# Fitting a nanobody to the acidic face of a DsrE/DsrF-like protein

A phenylalanine sits among glutamates on a largely helical face of the target, a bacterial DsrE/DsrF-like family protein. With nearby leucines and a methionine, it forms an oily patch on an acidic surface. Every effect on binding described here comes from modelling the complex and assessing its interface, so neither structures nor outcomes are measured.

Target sequence: MTDNIAVLIKDRNRQYEGLRTSLGLLLEMAEVKMFVLNHEIENMDEAYSENMEFIDEMEGERYSNNRDNVEKYGFEFATLPEISQMLKQARLVIPF

Starting nanobody: DVQLVESGGGLVQAGGSLRLSCAASGFTFSDYIVYWGRQAPGKGREWVSGISRDGYVPAYASSVKGRFTISRDNAKNTLYLQMNNLKPEDTALYYCARKHSPNPRGRGPWYWGQGTQVTVSS

The predicted pose of the binder on its target:
Amino acid sequence: MTDNIAVLIKDRNRQYEGLRTSLGLLLEMAEVKMFVLNHEIENMDEAYSENMEFIDEMEGERYSNNRDNVEKYGFEFATLPEISQMLKQARLVIPF
Amino acid sequence: DVQLVESGGGLVQAGGSLRLSCAASGFTFSDYIVYWGRQAPGKGREWVSGISRDGYVPAYASSVKGRFTISRDNAKNTLYLQMNNLKPEDTALYYCARKHSPNPRGRGPWYWGQGTQVTVSS
């Protein structure tokens, strides 16, 4: 059983909130996997980009089933079944 | 040589404030995200805060959010931490850090300062 937290971002209007939550958890020394489902990240700006660099430096993992997120923003690709399996292994899932 | 030198620590009563500084030299300070971390006696290191290269985007651990403010002055090669409403559980050695490389992949070792002691009495 892994001791990790999954942050699941489904709502295009809560993407930044989910990102900030992921970073806050990493700063609390949690193991965090962040998932951005279906929707390309909207309103990518400097603050959003800087938060992703924080996550990467803190060894957080970022996954998306959306190929544009993978190609444009450096997410790791995962299919919905793969994401589902990772969510089943998480200690806690925090949806947005 | 890369150097990170912390100062501003001390003994303070609970509810008090301190301002820490970290003087950076030997590298291009503005190319790096920089962080504060701390280590309490007998415990592992934990992160406290980080700040973007240009100083506009901070991040905080939940235990300090609303009480601590990180900032940087790239012209002075200095990182700061304003600590307000201090609690006994904030007692720790505080150090600043940067990643070995500005690469955002998260690989490689951290460079740490020697730290400055903060002791909060009840």
């Amino acid at each position: 059983m892994t001791d990790n937290i999954a942050v699941l971002i489904k709502d295009r209007n809560r993407q930044y909130e989910g990102l900030r939550t992921s970073l806050g958890l990493l700063l609390e020394m949690a193991e965090v996997k962040m998932f951005v489902l279906n929707h390309e990240i909207e309103n990518m700006d400097e603050a959003y980009s800087e938060n992703m660099e924080f996550i990467d430096e803190m060894e957080g993992e970022r996954y998306s089933n959306n190929r544009d997120n993978v190609e444009k923003y450096g997410f790791e690709f995962a299919t919905l079944p793969e994401i589902s399996q990772m969510l089943k292994q998480a200690r806690l899932v925090i949806p947005f | 040589d890369v150097q990170l030198v912390e100062s501003g620590g001390g003994l303070v009563q609970a509810g008090g404030s301190l301002r820490l500084s970290c003087a950076a030299s030997g590298f291009t300070f503005s190319d790096y995200i920089v962080y504060w971390g701390r280590q309490a006696p007998g415990k592992g290191r934990e992160w406290v805060s980080g700040i973007s290269r240009d100083g506009y985007v901070p991040a905080y651990a939940s235990s300090v959010k609303g009480r601590f403010t990180i900032s940087r002055d790239n012209a002075k090669n200095t990182l700061y931490l304003q600590m307000n409403n201090l609690k006994p559980e904030d007692t720790a050695l505080y150090y600043c850090a940067r990643k070995h490389s500005p690469n955002p992949r998260g690989r490689g070792p951290w460079y740490w300062g020697q730290g400055t002691q903060v002791t909060v009495s009840s």

Numbering runs sequentially along each chain, without an antibody scheme. The binder's three variable loops, CDR1, CDR2 and CDR3, all meet the target, as do its framework residues Trp47 and Ser62. Each round alters the incumbent, the best design so far, and substitutions carry forward only if they improve on it.

## The loops around the central helix

Round 1 changes the binder's proline 104 to serine in CDR3, where the proline rests against target Glu53. Computed binding goes down sharply, and the variant cannot be placed reliably on the target. Proline's ring may both supply a contact surface and hold the loop in shape.

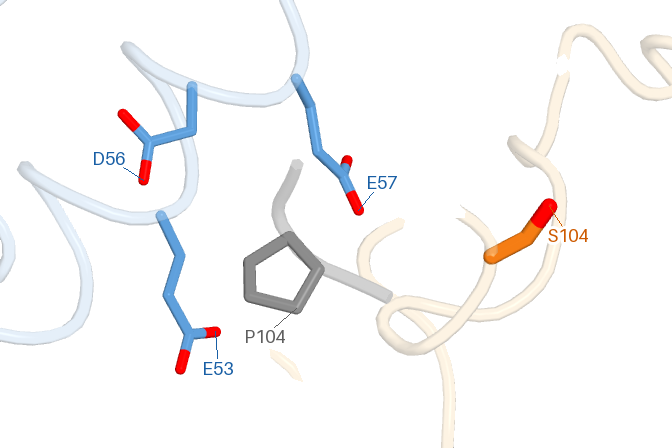
Proline 104 (gray) to serine (orange), overlaid on the incumbent's pose, with target Glu53, Asp56 and Glu57 in blue. In every panel, a dashed line is a polar contact in that particular model; a bond that most other predictions lack is treated as absent in the text.

Round 2 pairs isoleucine 51 to tyrosine with alanine 59 to arginine in CDR2. The isoleucine grazes target Phe54, and the alanine lies against target Leu23. Computed binding falls steeply, leaving no trustworthy model of the complex. A long, charged arginine may fit poorly beside leucine, though this round cannot separate the substitutions.

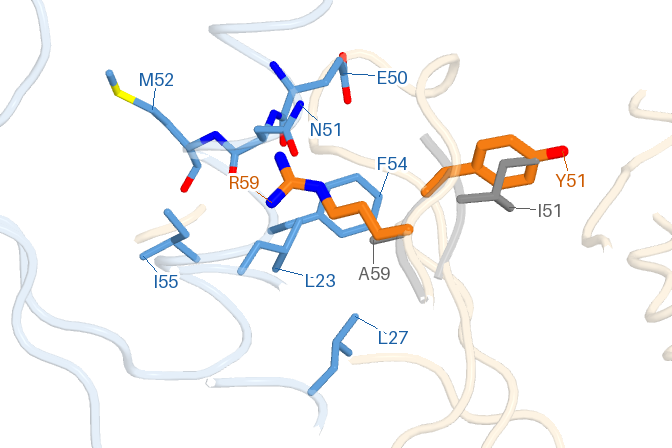
Isoleucine 51 to tyrosine and alanine 59 to arginine, overlaid on the incumbent's pose near target Leu23, Leu27 and Phe54.

Round 3 takes glycine 106 to valine and tryptophan 110 to tyrosine in CDR3. The glycine has no lasting target contact, while the tryptophan brushes target Glu57 and Met58. Computed binding goes up, and both substitutions enter the incumbent.

Binder Val106 still has no steady partner, and Tyr110 only skims target Glu57. Binder Pro104 gains packing against that glutamate, while Ile33 and Val57 lose theirs against target Glu53 and Ala47, respectively. These contacts do not clearly explain the gain, and neither substitution can be credited alone.

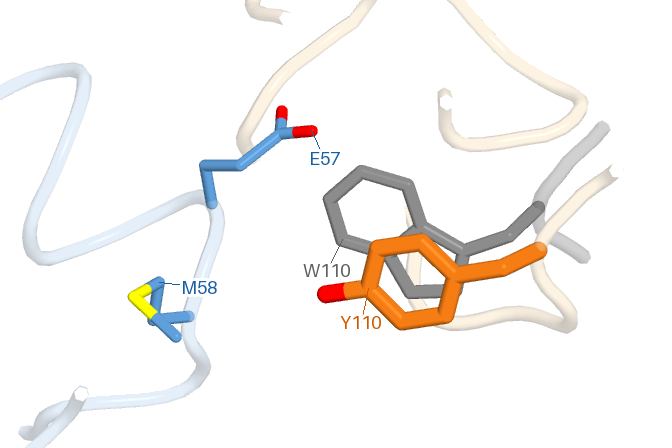
Tryptophan 110 to tyrosine, beside target Glu57 and Met58.

## Around target Phe54 and Glu57

In round 4 the substitution is tyrosine 35 to methionine. This CDR1 tyrosine nestles against target Phe54, Glu57 and Met58 and forms a hydrogen bond with the glutamate. Computed binding drops a long way, and no dependable pose emerges. Methionine is hydrophobic, but probably cannot replace a flat ring carrying a hydrogen-bonding hydroxyl.

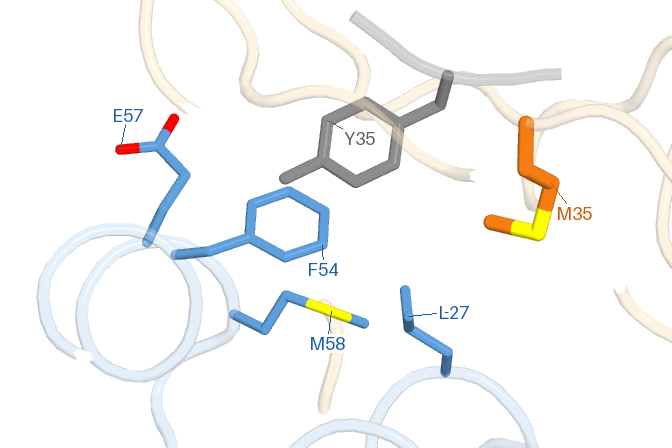
Tyrosine 35 to methionine, among target Leu27, Phe54, Glu57 and Met58.

Round 5 combines proline 58 to aspartate in CDR2 with lysine 99 to valine in CDR3. The proline makes a backbone hydrogen bond to target Arg20, and the lysine lies along target Glu57, bonding to its backbone. The pair sends computed binding far down, with the binder's placement uncertain. Both substitutions make the binder more negative, which plausibly suits this acidic face poorly.

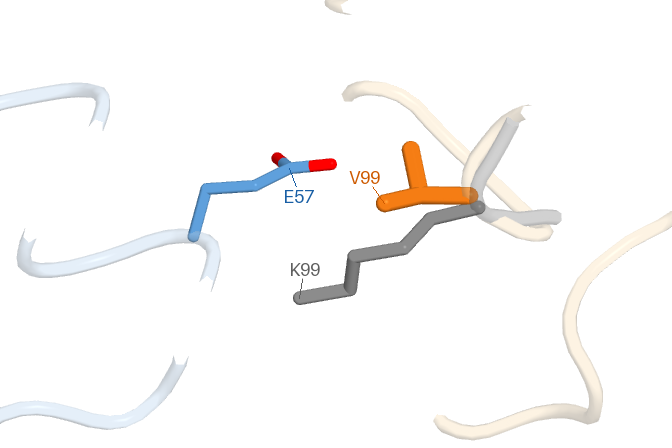
Lysine 99 to valine, overlaid on the incumbent's pose beside target Glu57.

Round 6 turns isoleucine 33 to tyrosine, at a CDR1 position touching target Phe54 and Glu57. Computed binding holds about level, so isoleucine stays. The tyrosine keeps both contacts and adds packing and a hydrogen bond with target Glu53. Binder Val57 also reaches target Phe54, and binder Gly108 makes a backbone hydrogen bond to target Glu59. The new bonds may merely repay the cost of pulling polar groups out of water.

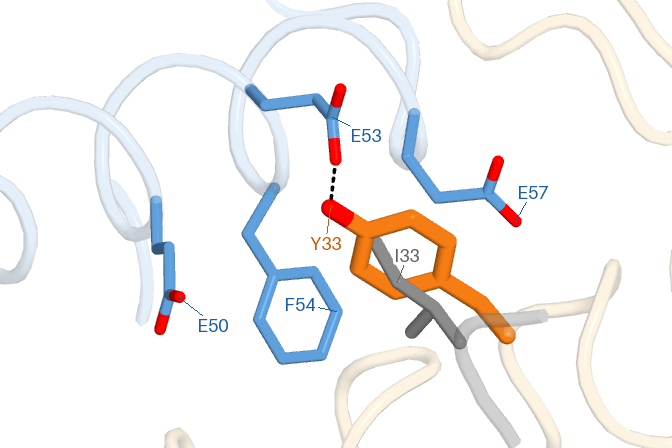
Isoleucine 33 to tyrosine, with target Glu50, Glu53, Phe54 and Glu57.

Round 7 changes lysine 99 to aspartate, replacing the side chain that meets target Glu57 and its backbone. Down goes computed binding, by a wide margin, and the complex cannot be modelled with confidence. Aspartate, like valine earlier, lacks lysine's reach and positive charge, and it probably repels the glutamate as well.

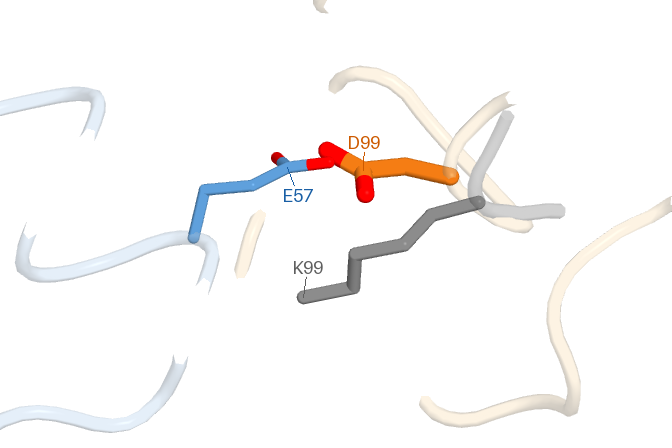
Lysine 99 to aspartate, overlaid on the incumbent's pose next to target Glu57.

## Along target Glu53 and Asp56

Round 8 takes proline 104 to tyrosine. In the incumbent, this proline sits against target Glu53, Asp56 and Glu57. Computed binding goes down heavily, with no reliable pose to inspect. Since both small serine and large tyrosine fare badly, proline's compact shape and constrained backbone seem more important than size alone.

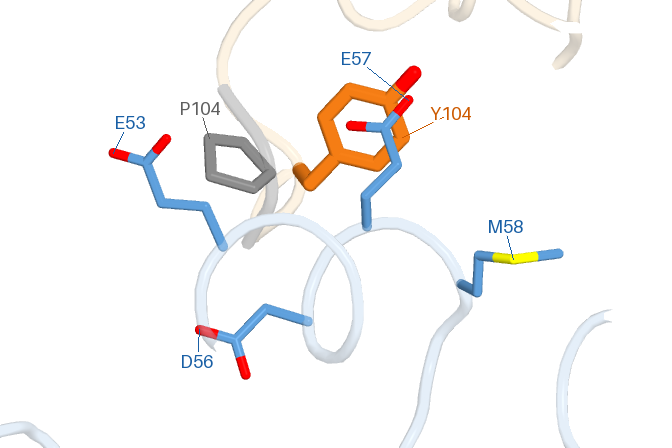
Proline 104 to tyrosine, overlaid on the incumbent's pose with target Glu53, Asp56, Glu57 and Met58.

Next door, round 9 changes arginine 105 to asparagine. The arginine forms a salt bridge, a close pairing of opposite charges, with target Asp56. It also bonds to the backbone of target Gly74, while lying near the target's positive Arg62. A large fall in computed binding follows, and the pose becomes doubtful. Arginine's attractions apparently outweigh that repulsion, and short, neutral asparagine is unlikely to reproduce them.

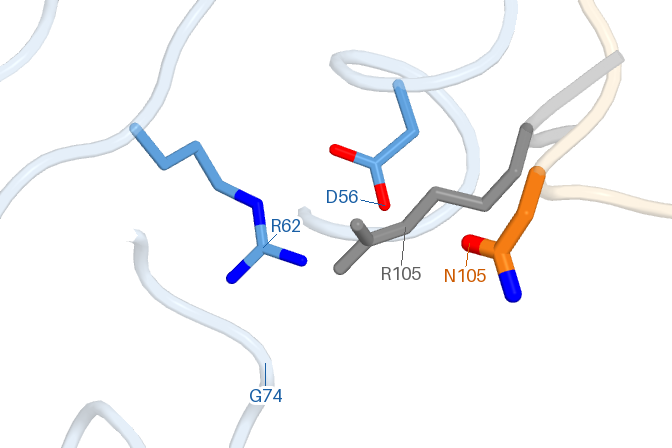
Arginine 105 to asparagine, overlaid on the incumbent's pose near target Asp56, Arg62 and Gly74.

Round 10 makes the same exchange in CDR2, arginine 53 to asparagine, where the arginine has a salt bridge to target Glu53. Computed binding sinks far below the incumbent's, without a credible placement. The likeliest cause is the loss of a long, positive partner for that glutamate.

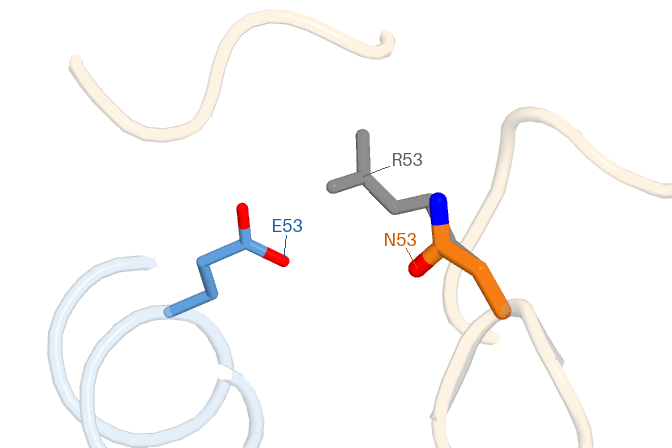
Arginine 53 to asparagine, overlaid on the incumbent's pose beside target Glu53.

## CDR2 at target Glu46 and Glu50

Round 11 changes valine 57 to threonine, where the valine leans on target Glu50. Computed binding barely moves, and valine is retained. Threonine keeps the packing and adds a hydrogen bond to that glutamate, while binder Lys99 gains a salt bridge to target Glu59. Valine and threonine share a small, branched shape, which may be what this position needs.

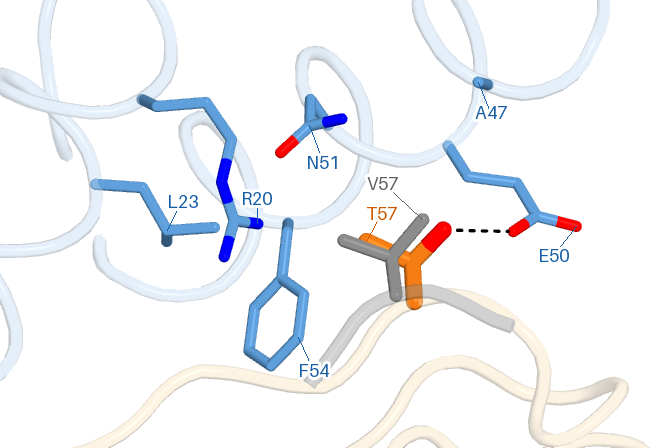
Valine 57 to threonine, with target Ala47, Glu50, Asn51 and Phe54.

Round 12 turns aspartate 54 to lysine. The aspartate holds its negative charge close to target Glu46 and Glu50. Computed binding goes up markedly, and this variant becomes the incumbent.

The lysine forms a salt bridge with target Glu46, and has both packing and a backbone hydrogen bond with target Glu50. Nearby, binder Tyr56 gains packing and a hydrogen bond with the first glutamate, plus a backbone hydrogen bond with the second. Charge reversal is a tempting explanation, but length changes too: replacing a short, crowded acid with a longer side chain may let the loop settle against the helix.

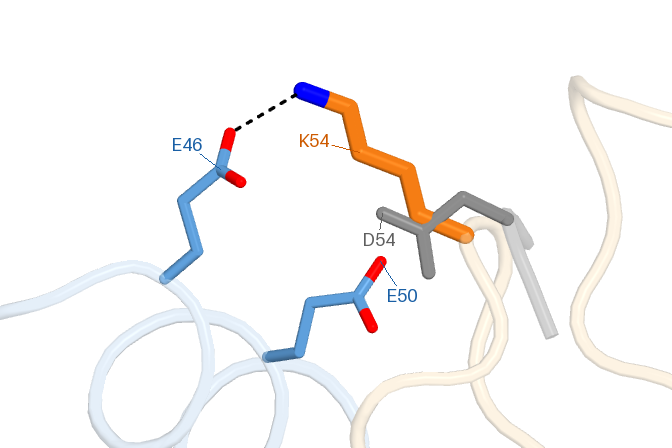
Aspartate 54 to lysine, facing target Glu46 and Glu50.

Round 13 joins tyrosine 35 to asparagine with tyrosine 56 to lysine. The first tyrosine contacts target Phe54, Glu57 and Met58, and the second target Glu46 and Glu50. The result is a steep drop in computed binding.

Binder Asn35 keeps the hydrogen bond to target Glu57 but loses the ring's packing. Binder Lys56 touches both of its neighbouring glutamates and forms a salt bridge with target Glu46, yet binder Lys54 loses its hold on target Glu50. Lost aromatic packing is a plausible cause, though the blame cannot be divided between the positions.

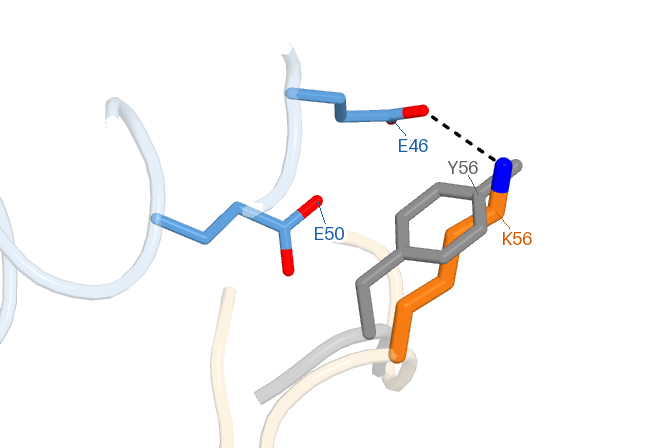
Tyrosine 56 to lysine near target Glu46 and Glu50, with the incumbent overlaid on the variant's pose.

## The margins of the interface

Round 14 changes histidine 100 to asparagine, at a CDR3 position without a consistent target partner. Computed binding is essentially unchanged, so histidine remains. Asparagine finds no partner either, which probably accounts for the tolerance.

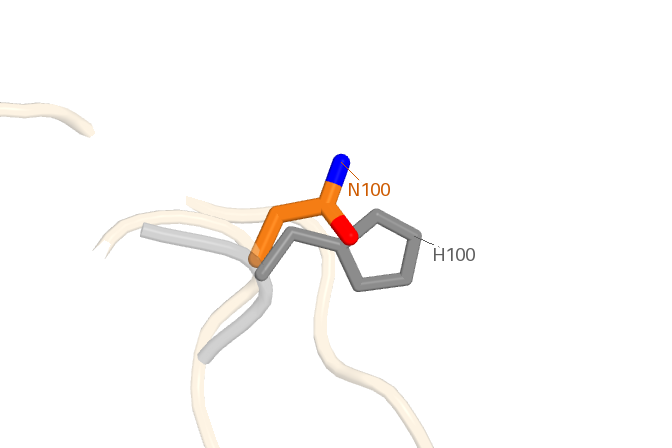
Histidine 100 to asparagine, with no target residue near enough to draw.

Round 15 tries isoleucine 51 to tyrosine alone, where the isoleucine lightly touches target Phe54. Computed binding stays much the same, and the incumbent stands. The tyrosine's contact is just as faint, while binder Arg105 gains packing against target Asp56. This points to arginine at binder position 59 as the trouble in round 2, although the surrounding design has since changed.

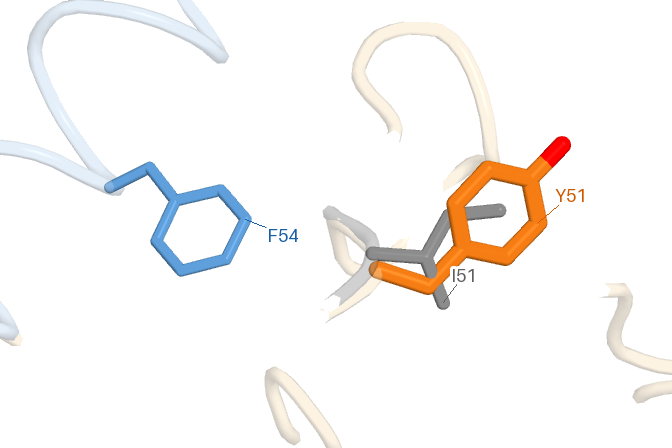
Isoleucine 51 to tyrosine, near target Phe54.

## The CDR2 and CDR3 flanks

Round 16 couples lysine 54 to glutamate with arginine 107 to lysine. The original lysine engages target Glu46 and Glu50, and the CDR3 arginine lies against target Glu59 in a salt bridge. Computed binding shows no clear change, and neither substitution is kept.

Both salt bridges disappear, but binder Glu54 retains the packing and backbone hydrogen bond with target Glu50, and binder Lys107 still touches target Glu59. Because glutamate is as negative as aspartate, the gain in round 12 probably owes more to length and fit than to positive charge.

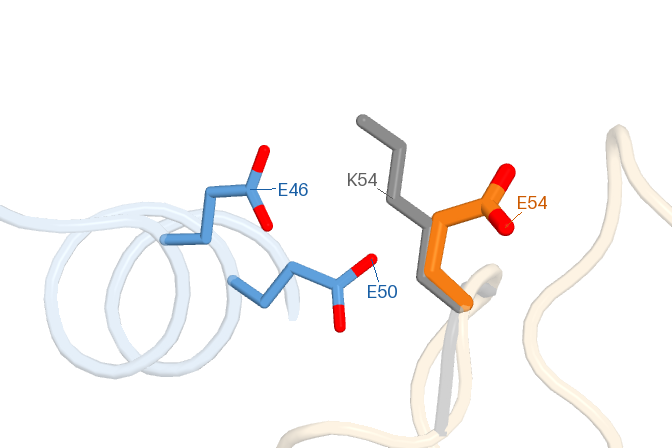
Lysine 54 to glutamate, beside target Glu46 and Glu50.

Round 17 takes valine 57 to tyrosine. The valine now fits against target Ala47, Glu50 and Asn51. Computed binding goes down a great deal. The tyrosine reaches target Tyr16, Arg20, Leu23, Ala47 and Asn51, but binder Pro58 loses its backbone hydrogen bond to that arginine, and the binder's positive Lys65 ends up near it. The bulky ring seems to gain contacts by disturbing its neighbours.

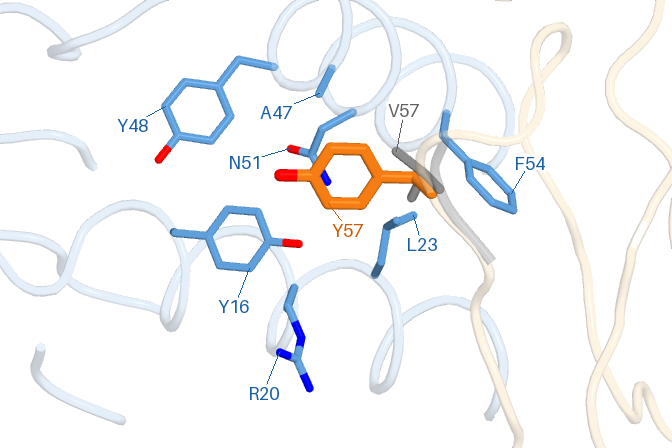
Valine 57 to tyrosine, among target Tyr16, Arg20, Leu23, Ala47 and Asn51.

Round 18 changes tyrosine 56 to aspartate, replacing a residue that has packing and hydrogen bonds with target Glu46 and Glu50. Computed binding falls sharply. The aspartate still touches target Glu50 but brings negative charge near both glutamates. Binder Lys54 gains packing on target Glu46 while losing its backbone bond to target Glu50. Repulsion and the missing ring probably combine to unseat the loop.

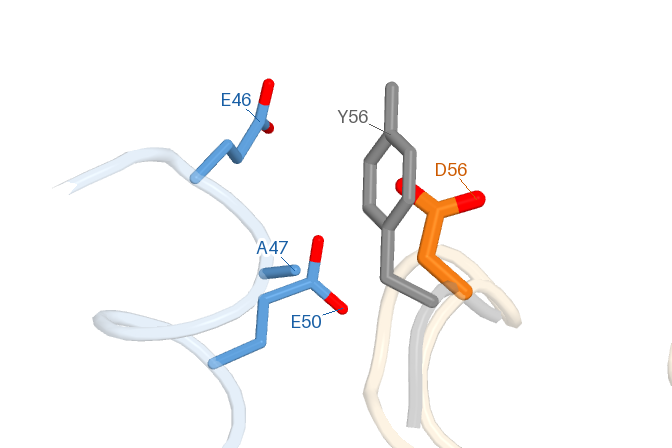
Tyrosine 56 to aspartate, with target Glu46, Ala47 and Glu50.

Round 19 isolates arginine 107 to lysine, at the salt bridge with target Glu59. Computed binding remains about where it was, and arginine stays. Lysine keeps the packing without the bridge, suggesting that this pairing adds little and that the substitutions in round 16 do not simply cancel each other.

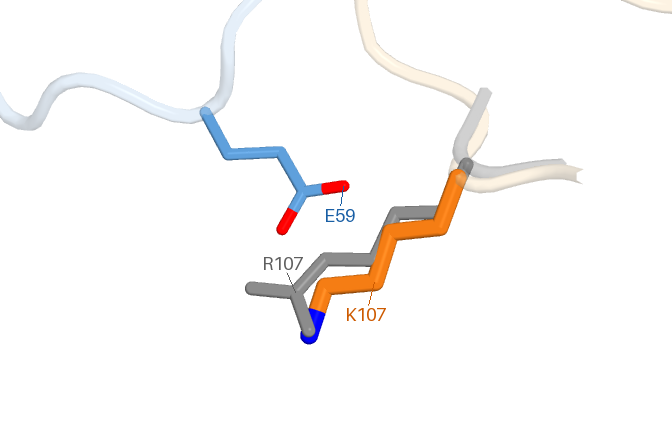
Arginine 107 to lysine, next to target Glu59.

## The whole interface

The best design carries aspartate 54 to lysine, glycine 106 to valine and tryptophan 110 to tyrosine. Its computed binding is far above the starting design's, and its interface is predicted with confidence.

Final nanobody: DVQLVESGGGLVQAGGSLRLSCAASGFTFSDYIVYWGRQAPGKGREWVSGISRKGYVPAYASSVKGRFTISRDNAKNTLYLQMNNLKPEDTALYYCARKHSPNPRVRGPYYWGQGTQVTVSS

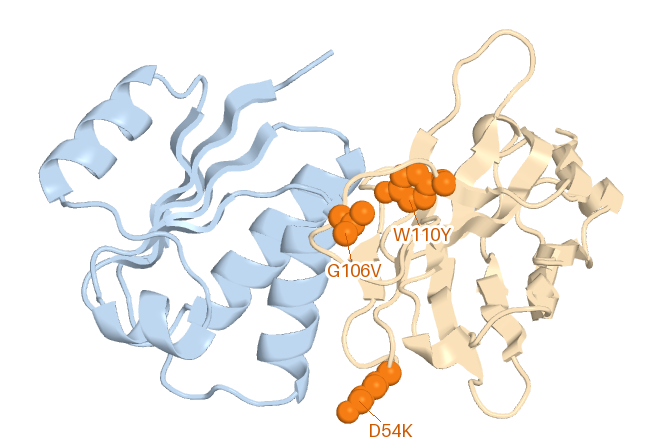
The final complex, with the target pale blue, the binder pale orange and side chains that differ from the start as orange spheres.

At the centre, the predictions favor binder Tyr35, with its ring against target Phe54 and Met58 and a hydrogen bond to target Glu57. Around it they favor proline at binder position 104 and long, positive side chains at 53, 99 and 105, facing target Glu53, Glu57 and Asp56, respectively. Near target Glu46 and Glu50, the preferred CDR2 has a longer side chain such as lysine or glutamate at 54, tyrosine at 56 and a small, branched residue at 57. Binder positions 33, 51, 100 and 107 tolerate the alternatives tried.

The predictions disfavor aspartate at binder positions 54, 56 and 99, a bulky ring at 57 and probably arginine at 59. On this acidic face they reward shape as well as charge, and extra contacts alone do not reliably raise computed binding.